The surface this antibody covers is a greasy patch bordered by acid, on the anti-anti-sigma factor from *Aestuariispira insulae*. The binder is an Fv, a heavy-chain and a light-chain variable domain, with each chain numbered sequentially.

Target sequence: MRDEGWVKLIKFEGSRMYYDADDENGAKAVKLYGELTFNDHGSFNDLIEELSTGGTSNISCDLSGLEFIDSSGLGLLLLLTDRAKKNGWTLTFLKPQGQVAKMLKYTEISKQLALEE

Starting design, the first incumbent: VH: EVQLQQSGTVLARPGASVKMSCEASGYTFKRYFIHWVKQRPGQGLEWIGAINPNNGEASYIQKFKGKAKLTAVTSTTSVYMELSSLTNEDSAVYYCTLSRGVSPMGYWGQGTLVTVSA VL: EIVLTQSPVTLSVTPGDSVSLSCRASRDVRKLLHWFQQTSHESPRLLIKYAADLHSGIPSRFSGSGSGTDFTLSINSVETEDFGMYFCQQSEDDPLTFGGGTKLEIK

Predicted complex (target, then binder):
Amino acid sequence: MRDEGWVKLIKFEGSRMYYDADDENGAKAVKLYGELTFNDHGSFNDLIEELSTGGTSNISCDLSGLEFIDSSGLGLLLLLTDRAKKNGWTLTFLKPQGQVAKMLKYTEISKQLALEE
Amino acid sequence: EVQLQQSGTVLARPGASVKMSCEASGYTFKRYFIHWVKQRPGQGLEWIGAINPNNGEASYIQKFKGKAKLTAVTSTTSVYMELSSLTNEDSAVYYCTLSRGVSPMGYWGQGTLVTVSA
Amino acid sequence: EIVLTQSPVTLSVTPGDSVSLSCRASRDVRKLLHWFQQTSHESPRLLIKYAADLHSGIPSRFSGSGSGTDFTLSINSVETEDFGMYFCQQSEDDPLTFGGGTKLEIK
């Protein structure tokens, strides 16, 4: 099957999360954008796979570009946290904004994440 | 250090075909894409298409379907673009560029100049 | 397809000036808008990703802003190495498209 573009090659149906992952000074800087819901589990698993093959163990995950998260999305952040513990990574979540910050606070899930600020 | 090395300048006659290469090195990511971008002299950038080197899947903008063919050799880090039925309109610099996952095109080859003349 | 319109087409400045370049999208691209620089005789290079995030190795005099349809690339105190072409590119939807470019030239 042929399609007309790169977005269709990489896109998971219904996914609205996108991310960036850079290497900086021996650490991996991840930033999430858009929305993180059940429909984003495929894209989120891609991120986890990228981190697993990188070779750095110090990871920051900036949430300031993330506009919306639901209970499934919170579960994905916990999955990343569990993966980090299993792999011996140092993982810190940074700068949740708006609805995302409220969701993390209301569910008390921040106690289970290495969240700064 | 990720590097993309492209094959050398091509001089071709109208109606011929050309096949150019792009070799990626220093890259350990499993999921990446090689894009091809056309730039005519003094003109802007035009996306042609992209290929997943791991499975050979390629996508093209409609304008280049049947003109460009992207292939990859799974035993190497090389991808190829073949341009067929060359005309003067195909005279341009062609860049390969790499994106990983959903990331933007962060790594660029040096370009391959194609000149089509009678 | 999503059309990106860059303005101005040409911008003539003296080194040390600060400038802003505009890119407008025909539809909402959220923050999936990226900026590239192409100086003479070189390949394009990524400057700004996701509207505002500086790519690794890019000088801090470059910055980006915007979301949705209106985006700006800013250069604080232009240096002689900055003259050349600047392109925006969107990755929200297929086909991937570039703007027509802004030429930054010495006055």
């Amino acid at each position: 099957m042929r399609d007309e573009g790169w977005v269709k090659l990489i896109k998971f149906e219904g996914s609205r999360m996108y991310y960036d992952a850079d290497d900086e000074n021996g650490a991996k800087a991840v930033k999430l954008y858009g929305e993180l819901t059940f429909n984003d589990h495929g894209s989120f698993n891609d991120l986890i796979e990228e981190l697993s093959t990188g070779g750095t163990s110090n990871i920051s995950c900036d949430l300031s570009g993330l506009e919306f998260i639901d209970s499934s999305g919170l579960g994905l952040l916990l999955l990343l946290t569990d993966r980090a513990k299993k792999n011996g990574w140092t993982l810190t979540f940074l700068k949740p904004q708006g609805q995302v910050a409220k969701m993390l606070k209301y569910t008390e899930i921040s106690k289970q994440l290495a969240l700064e600020e | 250090e990720v590097q993309l090395q492209q094959s050398g300048t091509v001089l071709a006659r109208p109606g011929a075909s050309v096949k150019m290469s792009c070799e990626a090195s220093g890259y350990t990511f499993k999921r990446y894409f090689i894009h091809w971008v056309k730039q005519r002299p003094g003109q802007g950038l035009e996306w042609i298409g992209a290929i997943n080197p791991n499975n050979g899947e390629a996508s093209y903008i409609q304008k280049f379907k049947g003109k460009a063919k992207l292939t990859a050799v799974t035993s190497t880090t090389s991808v190829y673009m073949e341009l067929s039925s060359l005309t003067n309109e195909d005279s341009a610099v062609y860049y390969c560029t790499l994106s990983r996952g959903v990331s933007p095109m962060g790594y660029w080859g040096q370009g391959t100049l194609v000149t089509v003349s009678a | 397809e999503i059309v990106l319109t860059q303005s101005p087409v040409t911008l003539s400045v003296t080194p040390g000036d600060s400038v802003s370049l505009s890119c407008r999208a025909s539809r909402d691209v959220r923050k999936l808008l990226h900026w590239f620089q192409q100086t003479s005789h070189e390949s394009p290079r990524l400057l700004i990703k996701y509207a505002a995030d500086l790519h690794s190795g890019i000088p801090s005099r470059f910055s980006g802003s915007g979301s949705g349809t209106d985006f700006t690339l800013s250069i604080n105190s232009v240096e002689t190495e900055d003259f050349g072409m600047y392109f925006c590119q969107q990755s929200e939807d297929d086909p991937l498209t570039f703007g027509g470019g802004t030429k930054l030239e010495i006055k």

All the structures here are computed, and so is every verdict on binding: these are predictions, with no measured affinity behind them.

The greasy part of the target is Trp6, Leu9 and Ile10, with Tyr18 and Tyr19 alongside. The acids are Asp20, Asp22, Asp46, Glu49 and Glu50. In the starting model, heavy-chain Phe33 covers target Trp6, Leu9 and Ile10, while heavy-chain Arg31 and Arg100 form salt bridges with target Asp46 and with Asp22 and Glu50. Light-chain Tyr50 lies over the target tyrosines, and light-chain Lys49 pairs with target Asp20 and Asp22.

**Candidate 1: CDR-H1 and CDR-H3**

The replacements are heavy-chain p.Lys30Thr, p.Ser99Ile and p.Gly101Pro. The old residues make only marginal contacts: Lys30 with target Glu49, Ser99 with Trp6, and Gly101 with Trp6 and Ile10.

This candidate is much less likely to bind, by the model, so the incumbent stays. The new side chains have no reliable placement, so no new contacts can be read. One plausible factor is proline's rigidity in a loop that had a flexible glycine.

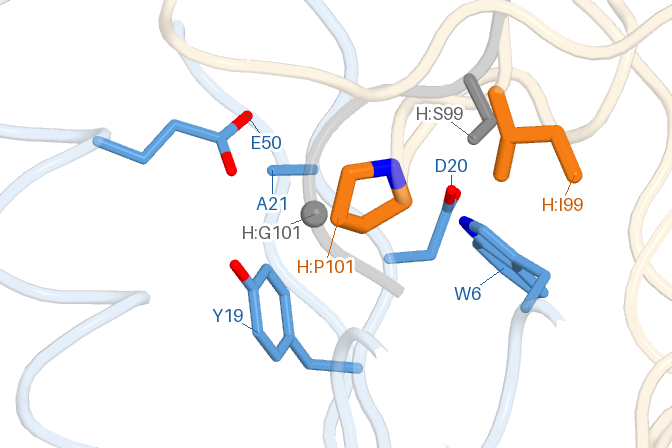
Heavy-chain p.Gly101Pro and p.Ser99Ile laid onto the earlier pose, old side chains gray and new ones orange, near target Trp6, Tyr19, Asp20, Ala21 and Glu50 in blue. In every panel, a dashed line is a polar contact in that particular model; the description keeps to bonds found in a majority of the models.

**Candidate 2: CDR-H3, CDR-L1 and CDR-L2**

Here come heavy-chain p.Gly101Ala, light-chain p.Leu32Val and light-chain p.Asp53Asn. Gly101 grazes target Trp6 and Ile10, Leu32 rests on target Tyr18, and Asp53 has a salt bridge with target Lys31 and a hydrogen bond to target Tyr33.

The trio is predicted to boost binding, and all three replacements carry forward in a new incumbent. Ala101 now contacts target Asp46, and Val32 keeps Tyr18. Asn53 gives up the salt bridge but hydrogen-bonds to target Asp20 and Tyr33. Losing a negative charge beside acidic Asp20 probably helps, though the three changes aren't separated.

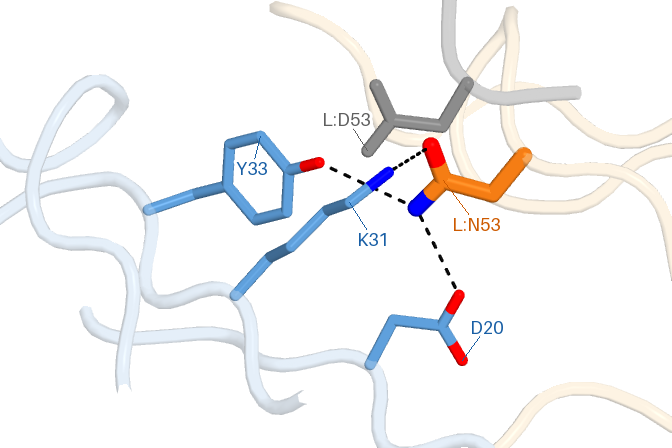
Light-chain p.Asp53Asn with target Asp20, Lys31 and Tyr33.

**Candidate 3: CDR-H1, CDR-H2 and CDR-H3**

This one combines heavy-chain p.Lys30Arg, p.Ala50Ile and p.Arg100Trp. Lys30 hydrogen-bonds through its backbone to target Glu49, Ala50 brushes Leu9 and Ile10, and Arg100 has a salt bridge with target Glu50.

By the model it is less likely to bind, and the incumbent holds. Arg30 reaches target Asp23 and Glu50 with salt bridges, and Ile50 sits against Trp6, but Trp100 hardly meets Glu50. Uncharged tryptophan can't replace arginine's salt bridge, which may outweigh the gains.

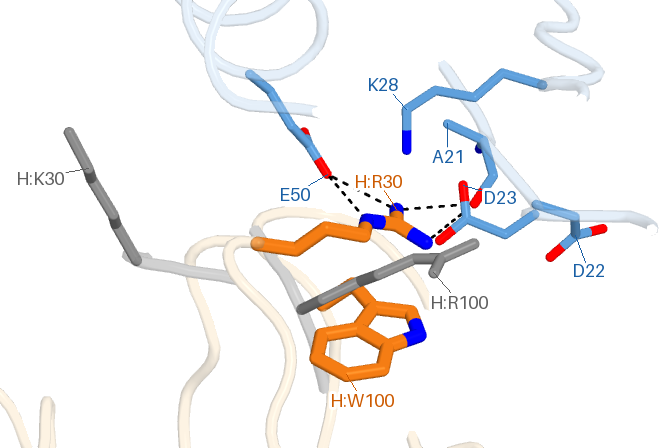
Heavy-chain p.Lys30Arg and p.Arg100Trp, with the old binder laid onto the new pose, near target Ala21, Asp22, Asp23, Lys28 and Glu50.

**Candidate 4: CDR-H1 and CDR-L3**

The replacements are heavy-chain p.Arg31Leu, heavy-chain p.Phe33Tyr and light-chain p.Leu96Ile. Arg31 bonds to the backbone of target Ile10, contacts Phe12 and has a salt bridge with Asp46. Phe33 covers Leu9 and Ile10; Leu96 has no lasting contact.

Binding is predicted to diminish sharply, so nothing carries forward. Leu31 still leans on Asp46 but can't pair with its charge, a likely part of the cost. Tyr33 keeps Leu9 and loses Ile10, while Ile96 only grazes Trp6.

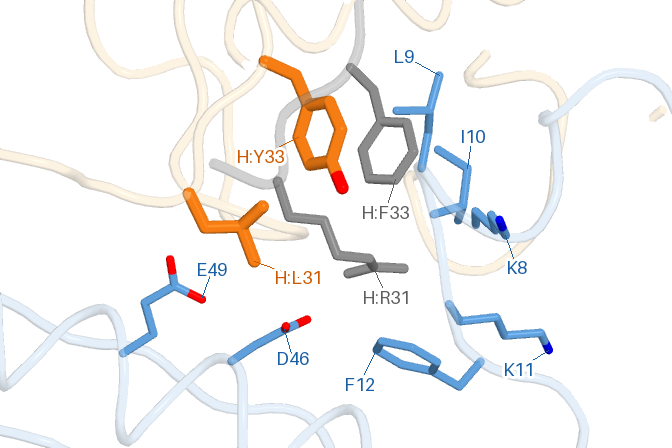
Heavy-chain p.Arg31Leu and p.Phe33Tyr near target Lys8, Leu9, Ile10, Lys11, Phe12, Asp46 and Glu49.

**Candidate 5: CDR-H3, CDR-L1 and CDR-L2**

Now heavy-chain p.Arg100Pro joins light-chain p.Arg30Asp and p.Asn53Asp, the last restoring the starting residue. Arg100 pairs with target Glu50. Light-chain Arg30 lies on target Arg16 and Tyr18 and bonds to the backbone of Arg16, despite the like charges of Lys11 and Arg16 nearby. Asn53 bonds to Asp20 and Tyr33.

The model rates this candidate much less likely to bind; the incumbent remains. None of the three new residues is placed reliably. Proline has no charge to offer Glu50, which probably contributes.

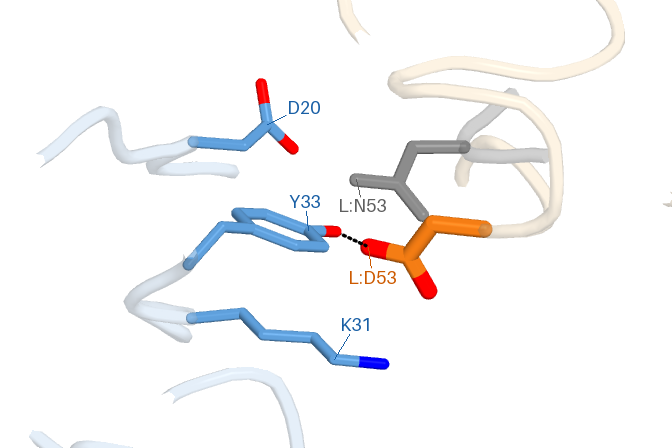
Light-chain p.Asn53Asp with target Asp20, Lys31 and Tyr33.

**Candidate 6: CDR-H2, CDR-L1 and CDR-L2**

Aromatics arrive as heavy-chain p.Ile51Phe, light-chain p.Arg30Trp and light-chain p.Leu54Phe. Ile51 and Leu54 make slight contact with target Leu9 and Asp22 respectively; Arg30 holds Arg16 and Tyr18 as before.

A large drop in binding is predicted, and the incumbent is unchanged. Trp30 meets target Arg16 and Glu35 but no longer Tyr18, and neither phenylalanine finds a steady contact. The pose also moves, costing heavy-chain Arg31 its bond to the Ile10 backbone. Tryptophan's bulk at light-chain position 30 may be one cause.

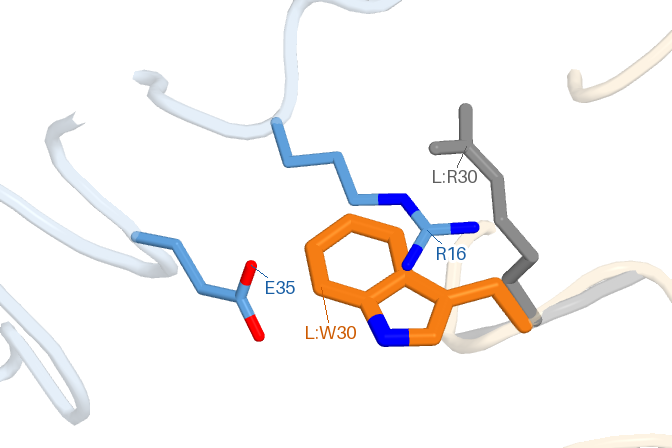
Light-chain p.Arg30Trp, with the old binder laid onto the new pose, near target Arg16 and Glu35.

**Candidate 7: CDR-L2 and CDR-L3**

All the replacements are light-chain: p.Leu54Phe, p.Asp93Pro and p.Leu96Phe. Leu54 slightly touches target Asp22, while Asp93 and Leu96 have no steady partner.

The candidate is less likely to bind, by the model, and is set aside. Phe96 gains target Ile10, Pro93 brushes Lys11, and Phe54 does no more than Leu54 did. These contacts don't explain the decline.

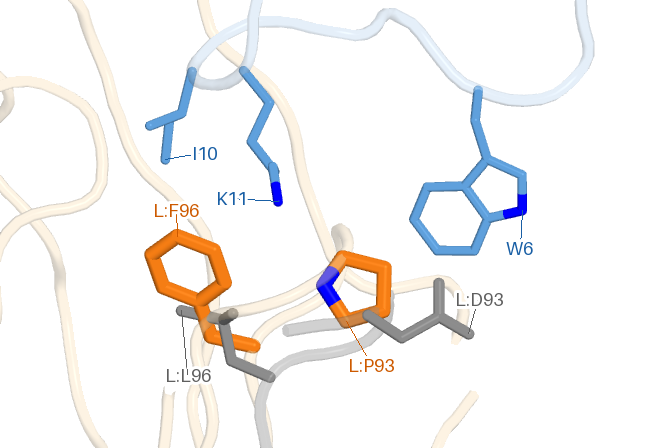
Light-chain p.Leu96Phe and p.Asp93Pro near target Trp6, Ile10 and Lys11.

**Candidate 8: CDR-H1, CDR-L1 and CDR-L3**

Heavy-chain p.Phe33Ile comes with light-chain p.Arg30Met and p.Asp93Leu. Phe33 covers target Leu9 and Ile10, Arg30 holds Arg16 and Tyr18, and Asp93 touches nothing steadily.

Predicted binding falls a long way, leaving the incumbent in place. Ile33 keeps only Ile10, Met30 merely skims Arg16 and Tyr18, and Leu93 stays idle. Methionine lacks the polar group that let arginine bond to the Arg16 backbone, a probable loss.

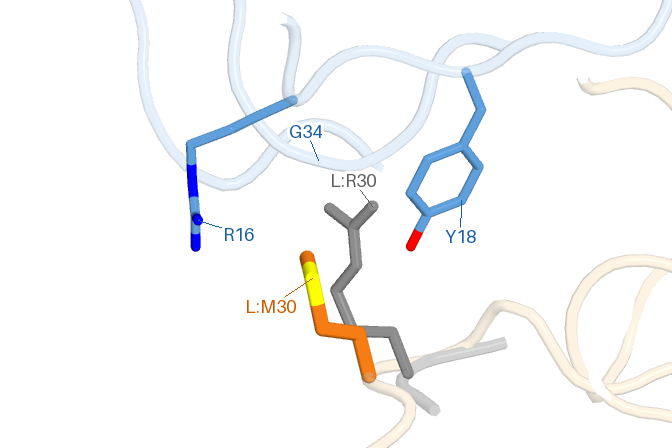
Light-chain p.Arg30Met near target Arg16, Tyr18 and Gly34.

**Candidate 9: CDR-H3, CDR-L1 and CDR-L3**

Heavy-chain p.Arg100Pro and light-chain p.Arg30Asp return, now with light-chain p.Pro95Ser. Arg100 pairs with target Glu50, Arg30 holds Arg16 and Tyr18, and Pro95 just reaches Trp6.

Once more the model makes binding much less likely, and the incumbent stands. No new residue has a dependable position. On charge alone, Asp30 should suit target Lys11 and Arg16, so the poor result may owe more to the lost Arg100 salt bridge.

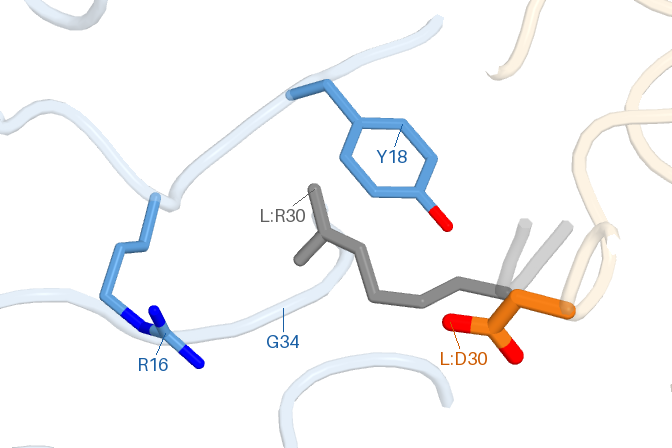
Light-chain p.Arg30Asp near target Arg16, Tyr18 and Gly34.

**Candidate 10: CDR-H3 and CDR-L3**

The set is heavy-chain p.Ala101Gly, heavy-chain p.Ser103Glu and light-chain p.Glu92Leu. Ala101 contacts target Asp46, Ser103 slightly touches Glu50, and Glu92 lies at the edge of Lys11 and Arg16.

It is predicted to diminish binding strongly; the incumbent survives. The new side chains can't be placed with any certainty. Putting Glu103 near target Glu50 would bring like charges together, a reasonable suspect.

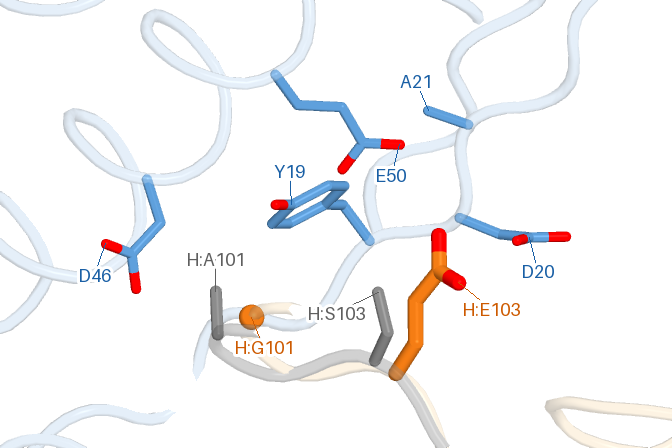
Heavy-chain p.Ser103Glu and p.Ala101Gly laid onto the earlier pose, near target Tyr19, Asp20, Ala21, Asp46 and Glu50.

**Candidate 11: CDR-H3, light-chain framework and CDR-L3**

Next are heavy-chain p.Val102Gln, light-chain p.Lys49His and light-chain p.Asp93Leu. Val102 grazes target Ile10, Lys49 has salt bridges with Asp20 and Asp22, and Asp93 is unengaged.

By the model, this version is much less likely to bind and isn't kept. Gln102 gains Lys11 and bonds to the backbone of Ser15 and Met17, and His49 turns to Tyr18 and Tyr33. Those gains come without Lys49's salt bridges, because histidine is mostly uncharged at neutral pH; that may be the larger effect.

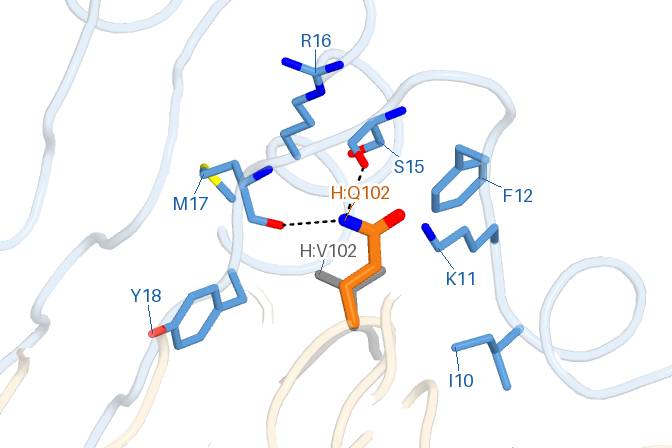
Heavy-chain p.Val102Gln, with the old binder laid onto the new pose, near target Ile10, Lys11, Phe12, Ser15, Arg16, Met17 and Tyr18.

**Candidate 12: CDR-H1, CDR-L2 and CDR-L3**

This candidate has heavy-chain p.Arg31Ile, light-chain p.Tyr50Asn and light-chain p.Asp94Leu. Arg31 pairs with target Asp46, Tyr50 covers Tyr18, Tyr19 and Asp20, and Asp94 contacts Trp6.

Much weaker binding is predicted, with no change of incumbent. Ile31 touches Asp46 without a salt bridge, Asn50 bonds to Asp20 but leaves Tyr19, and Leu94 shifts to Ile10. As with leucine earlier, an uncharged residue at heavy-chain position 31 can't answer Asp46, a likely contributor.

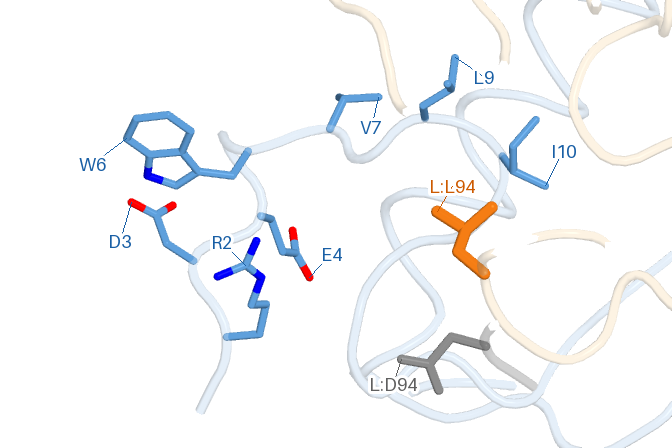
Light-chain p.Asp94Leu near target Arg2, Asp3, Glu4, Trp6, Val7, Leu9 and Ile10.

**Candidate 13: CDR-H3, CDR-L1 and CDR-L2**

Heavy-chain p.Ala101Ser is tried with light-chain p.Val32Phe and p.Asn53Asp. Ala101 contacts target Asp46, Val32 rests on Tyr18, and Asn53 bonds to Asp20 and Tyr33.

The model again makes binding much less likely, so the incumbent persists. Asp53 recovers its salt bridge with target Lys31, and Phe32 keeps Tyr18, but Ser101 only skims Ile10. The pose shifts and heavy-chain Arg31 loses its salt bridge with Asp46, which could offset the one regained.

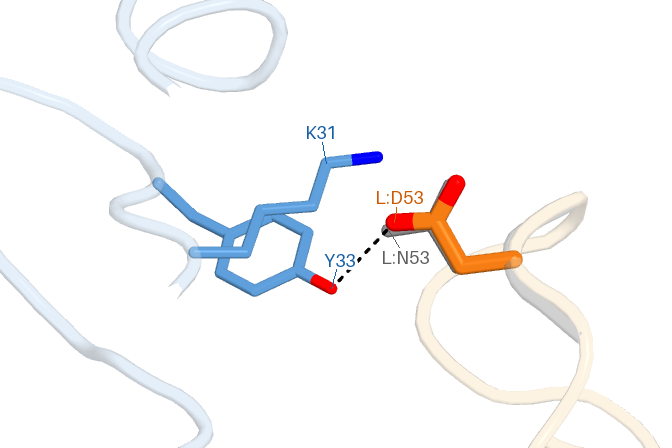
Light-chain p.Asn53Asp, with the old binder laid onto the new pose, near target Lys31 and Tyr33.

**Candidate 14: CDR-H3, CDR-L2 and CDR-L3**

The replacements are heavy-chain p.Arg100His, light-chain p.Asn53Asp and light-chain p.Ser91Asp. Arg100 pairs with target Glu50, Asn53 bonds to Asp20 and Tyr33, and Ser91 has no steady contact.

Binding is predicted to diminish greatly, and the incumbent is retained. The new residues have no trustworthy placement. Histidine carries positive charge less reliably than arginine, so a weaker hold on Glu50 is one possibility.

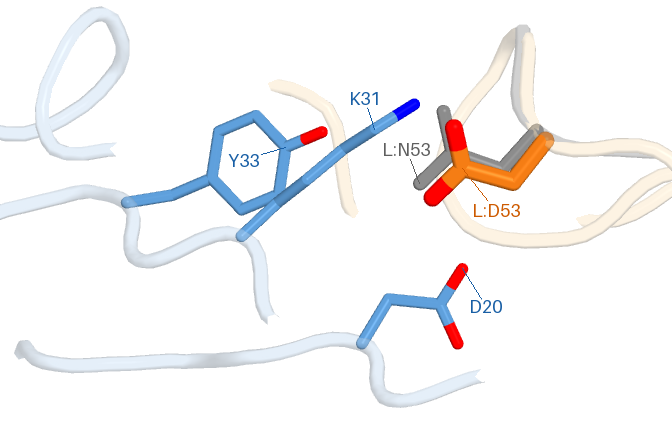
Light-chain p.Asn53Asp laid onto the earlier pose, near target Asp20, Lys31 and Tyr33.

**Candidate 15: CDR-H2, CDR-H3 and CDR-L2**

Heavy-chain p.Glu57Leu and p.Val102Thr are combined with light-chain p.Tyr50His. Glu57 barely reaches target Leu9, Val102 grazes Ile10, and Tyr50 covers Tyr18, Tyr19 and Asp20.

This candidate is more likely to bind, by the model, and becomes the incumbent with all three replacements. Thr102 now lies against Tyr18 and Tyr19, while Leu57 adds little. His50 contacts Tyr18, Asp20 and Tyr33 and hydrogen-bonds to Asp20. An aromatic ring that is also polar plausibly suits this mix of tyrosine and acid, but the shares can't be divided.

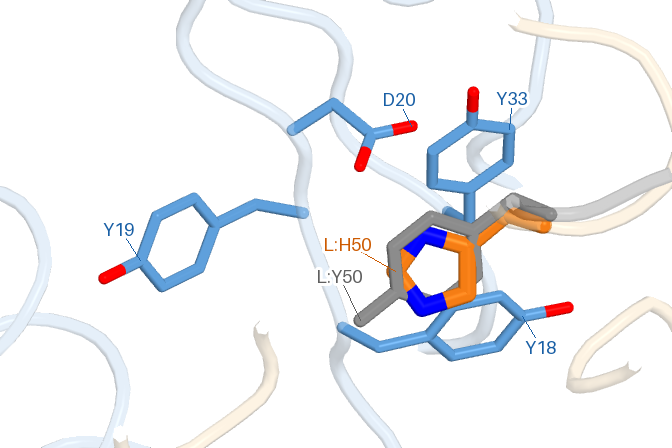
Light-chain p.Tyr50His near target Tyr18, Tyr19, Asp20 and Tyr33.

**Candidate 16: CDR-H1, CDR-H3 and CDR-L2**

The replacements are heavy-chain p.Phe29Leu, heavy-chain p.Thr102Ser and light-chain p.Asn53Asp. Phe29 contacts target Glu50, Thr102 lies on Tyr18 and Tyr19, and Asn53 bonds to Asp20 and Asp22.

It is less likely to bind, by the model, and the incumbent stays. Leu29 touches Glu49 and Glu50, but Ser102 keeps only Tyr18. Asp53 bonds to Tyr33 with its charge close to that of Asp20, and this repulsion probably hurts.

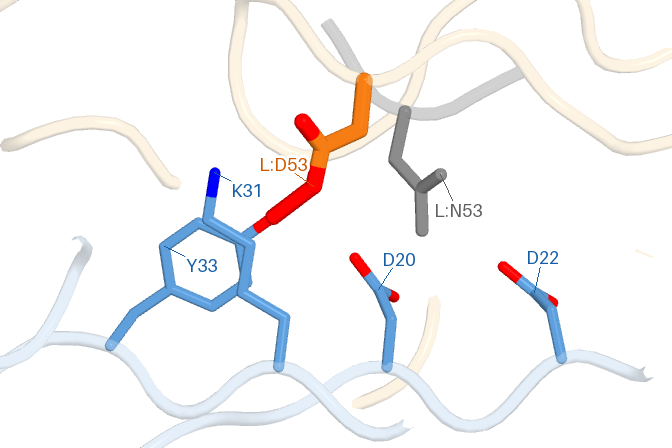
Light-chain p.Asn53Asp near target Asp20, Asp22, Lys31 and Tyr33.

**The best design and what this target wants**

The best design overall is candidate 15, which is predicted to be far more likely to bind than the starting design.

Final sequence: VH: EVQLQQSGTVLARPGASVKMSCEASGYTFKRYFIHWVKQRPGQGLEWIGAINPNNGLASYIQKFKGKAKLTAVTSTTSVYMELSSLTNEDSAVYYCTLSRATSPMGYWGQGTLVTVSA VL: EIVLTQSPVTLSVTPGDSVSLSCRASRDVRKVLHWFQQTSHESPRLLIKHAANLHSGIPSRFSGSGSGTDFTLSINSVETEDFGMYFCQQSEDDPLTFGGGTKLEIK

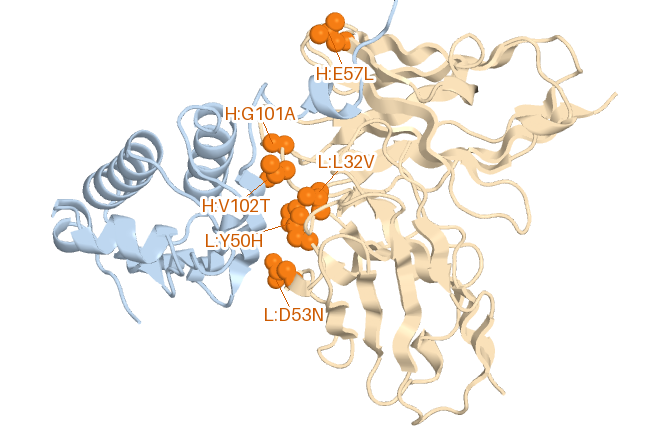
The whole final complex, target pale blue and binder pale orange, with the side chains that differ from the start as orange spheres.

The predictions favor positive charge facing the target's acids: heavy-chain Arg31 for Asp46, heavy-chain Arg100 for Glu50, and light-chain Lys49 for Asp22. Every replacement tried at these positions sits in a candidate that fares worse, though always alongside other changes. Light-chain Arg30 follows the same pattern: aspartate, tryptophan and methionine all appear in losing sets, despite the positive charges nearby.

For the greasy patch, the predictions favor keeping heavy-chain Phe33 on Leu9 and Ile10. Around the target tyrosines and Asp20, they favor small or polar partners: threonine at heavy-chain position 102, valine at light-chain 32, histidine at light-chain 50 and asparagine at light-chain 53. Aspartate at light-chain 53 lost in all four returns, never alone.

What to avoid, with the same caution, is proline at heavy-chain positions 100 and 101, added acid beside Asp20 or Glu50, and uncharged residues where an arginine or lysine meets an acid.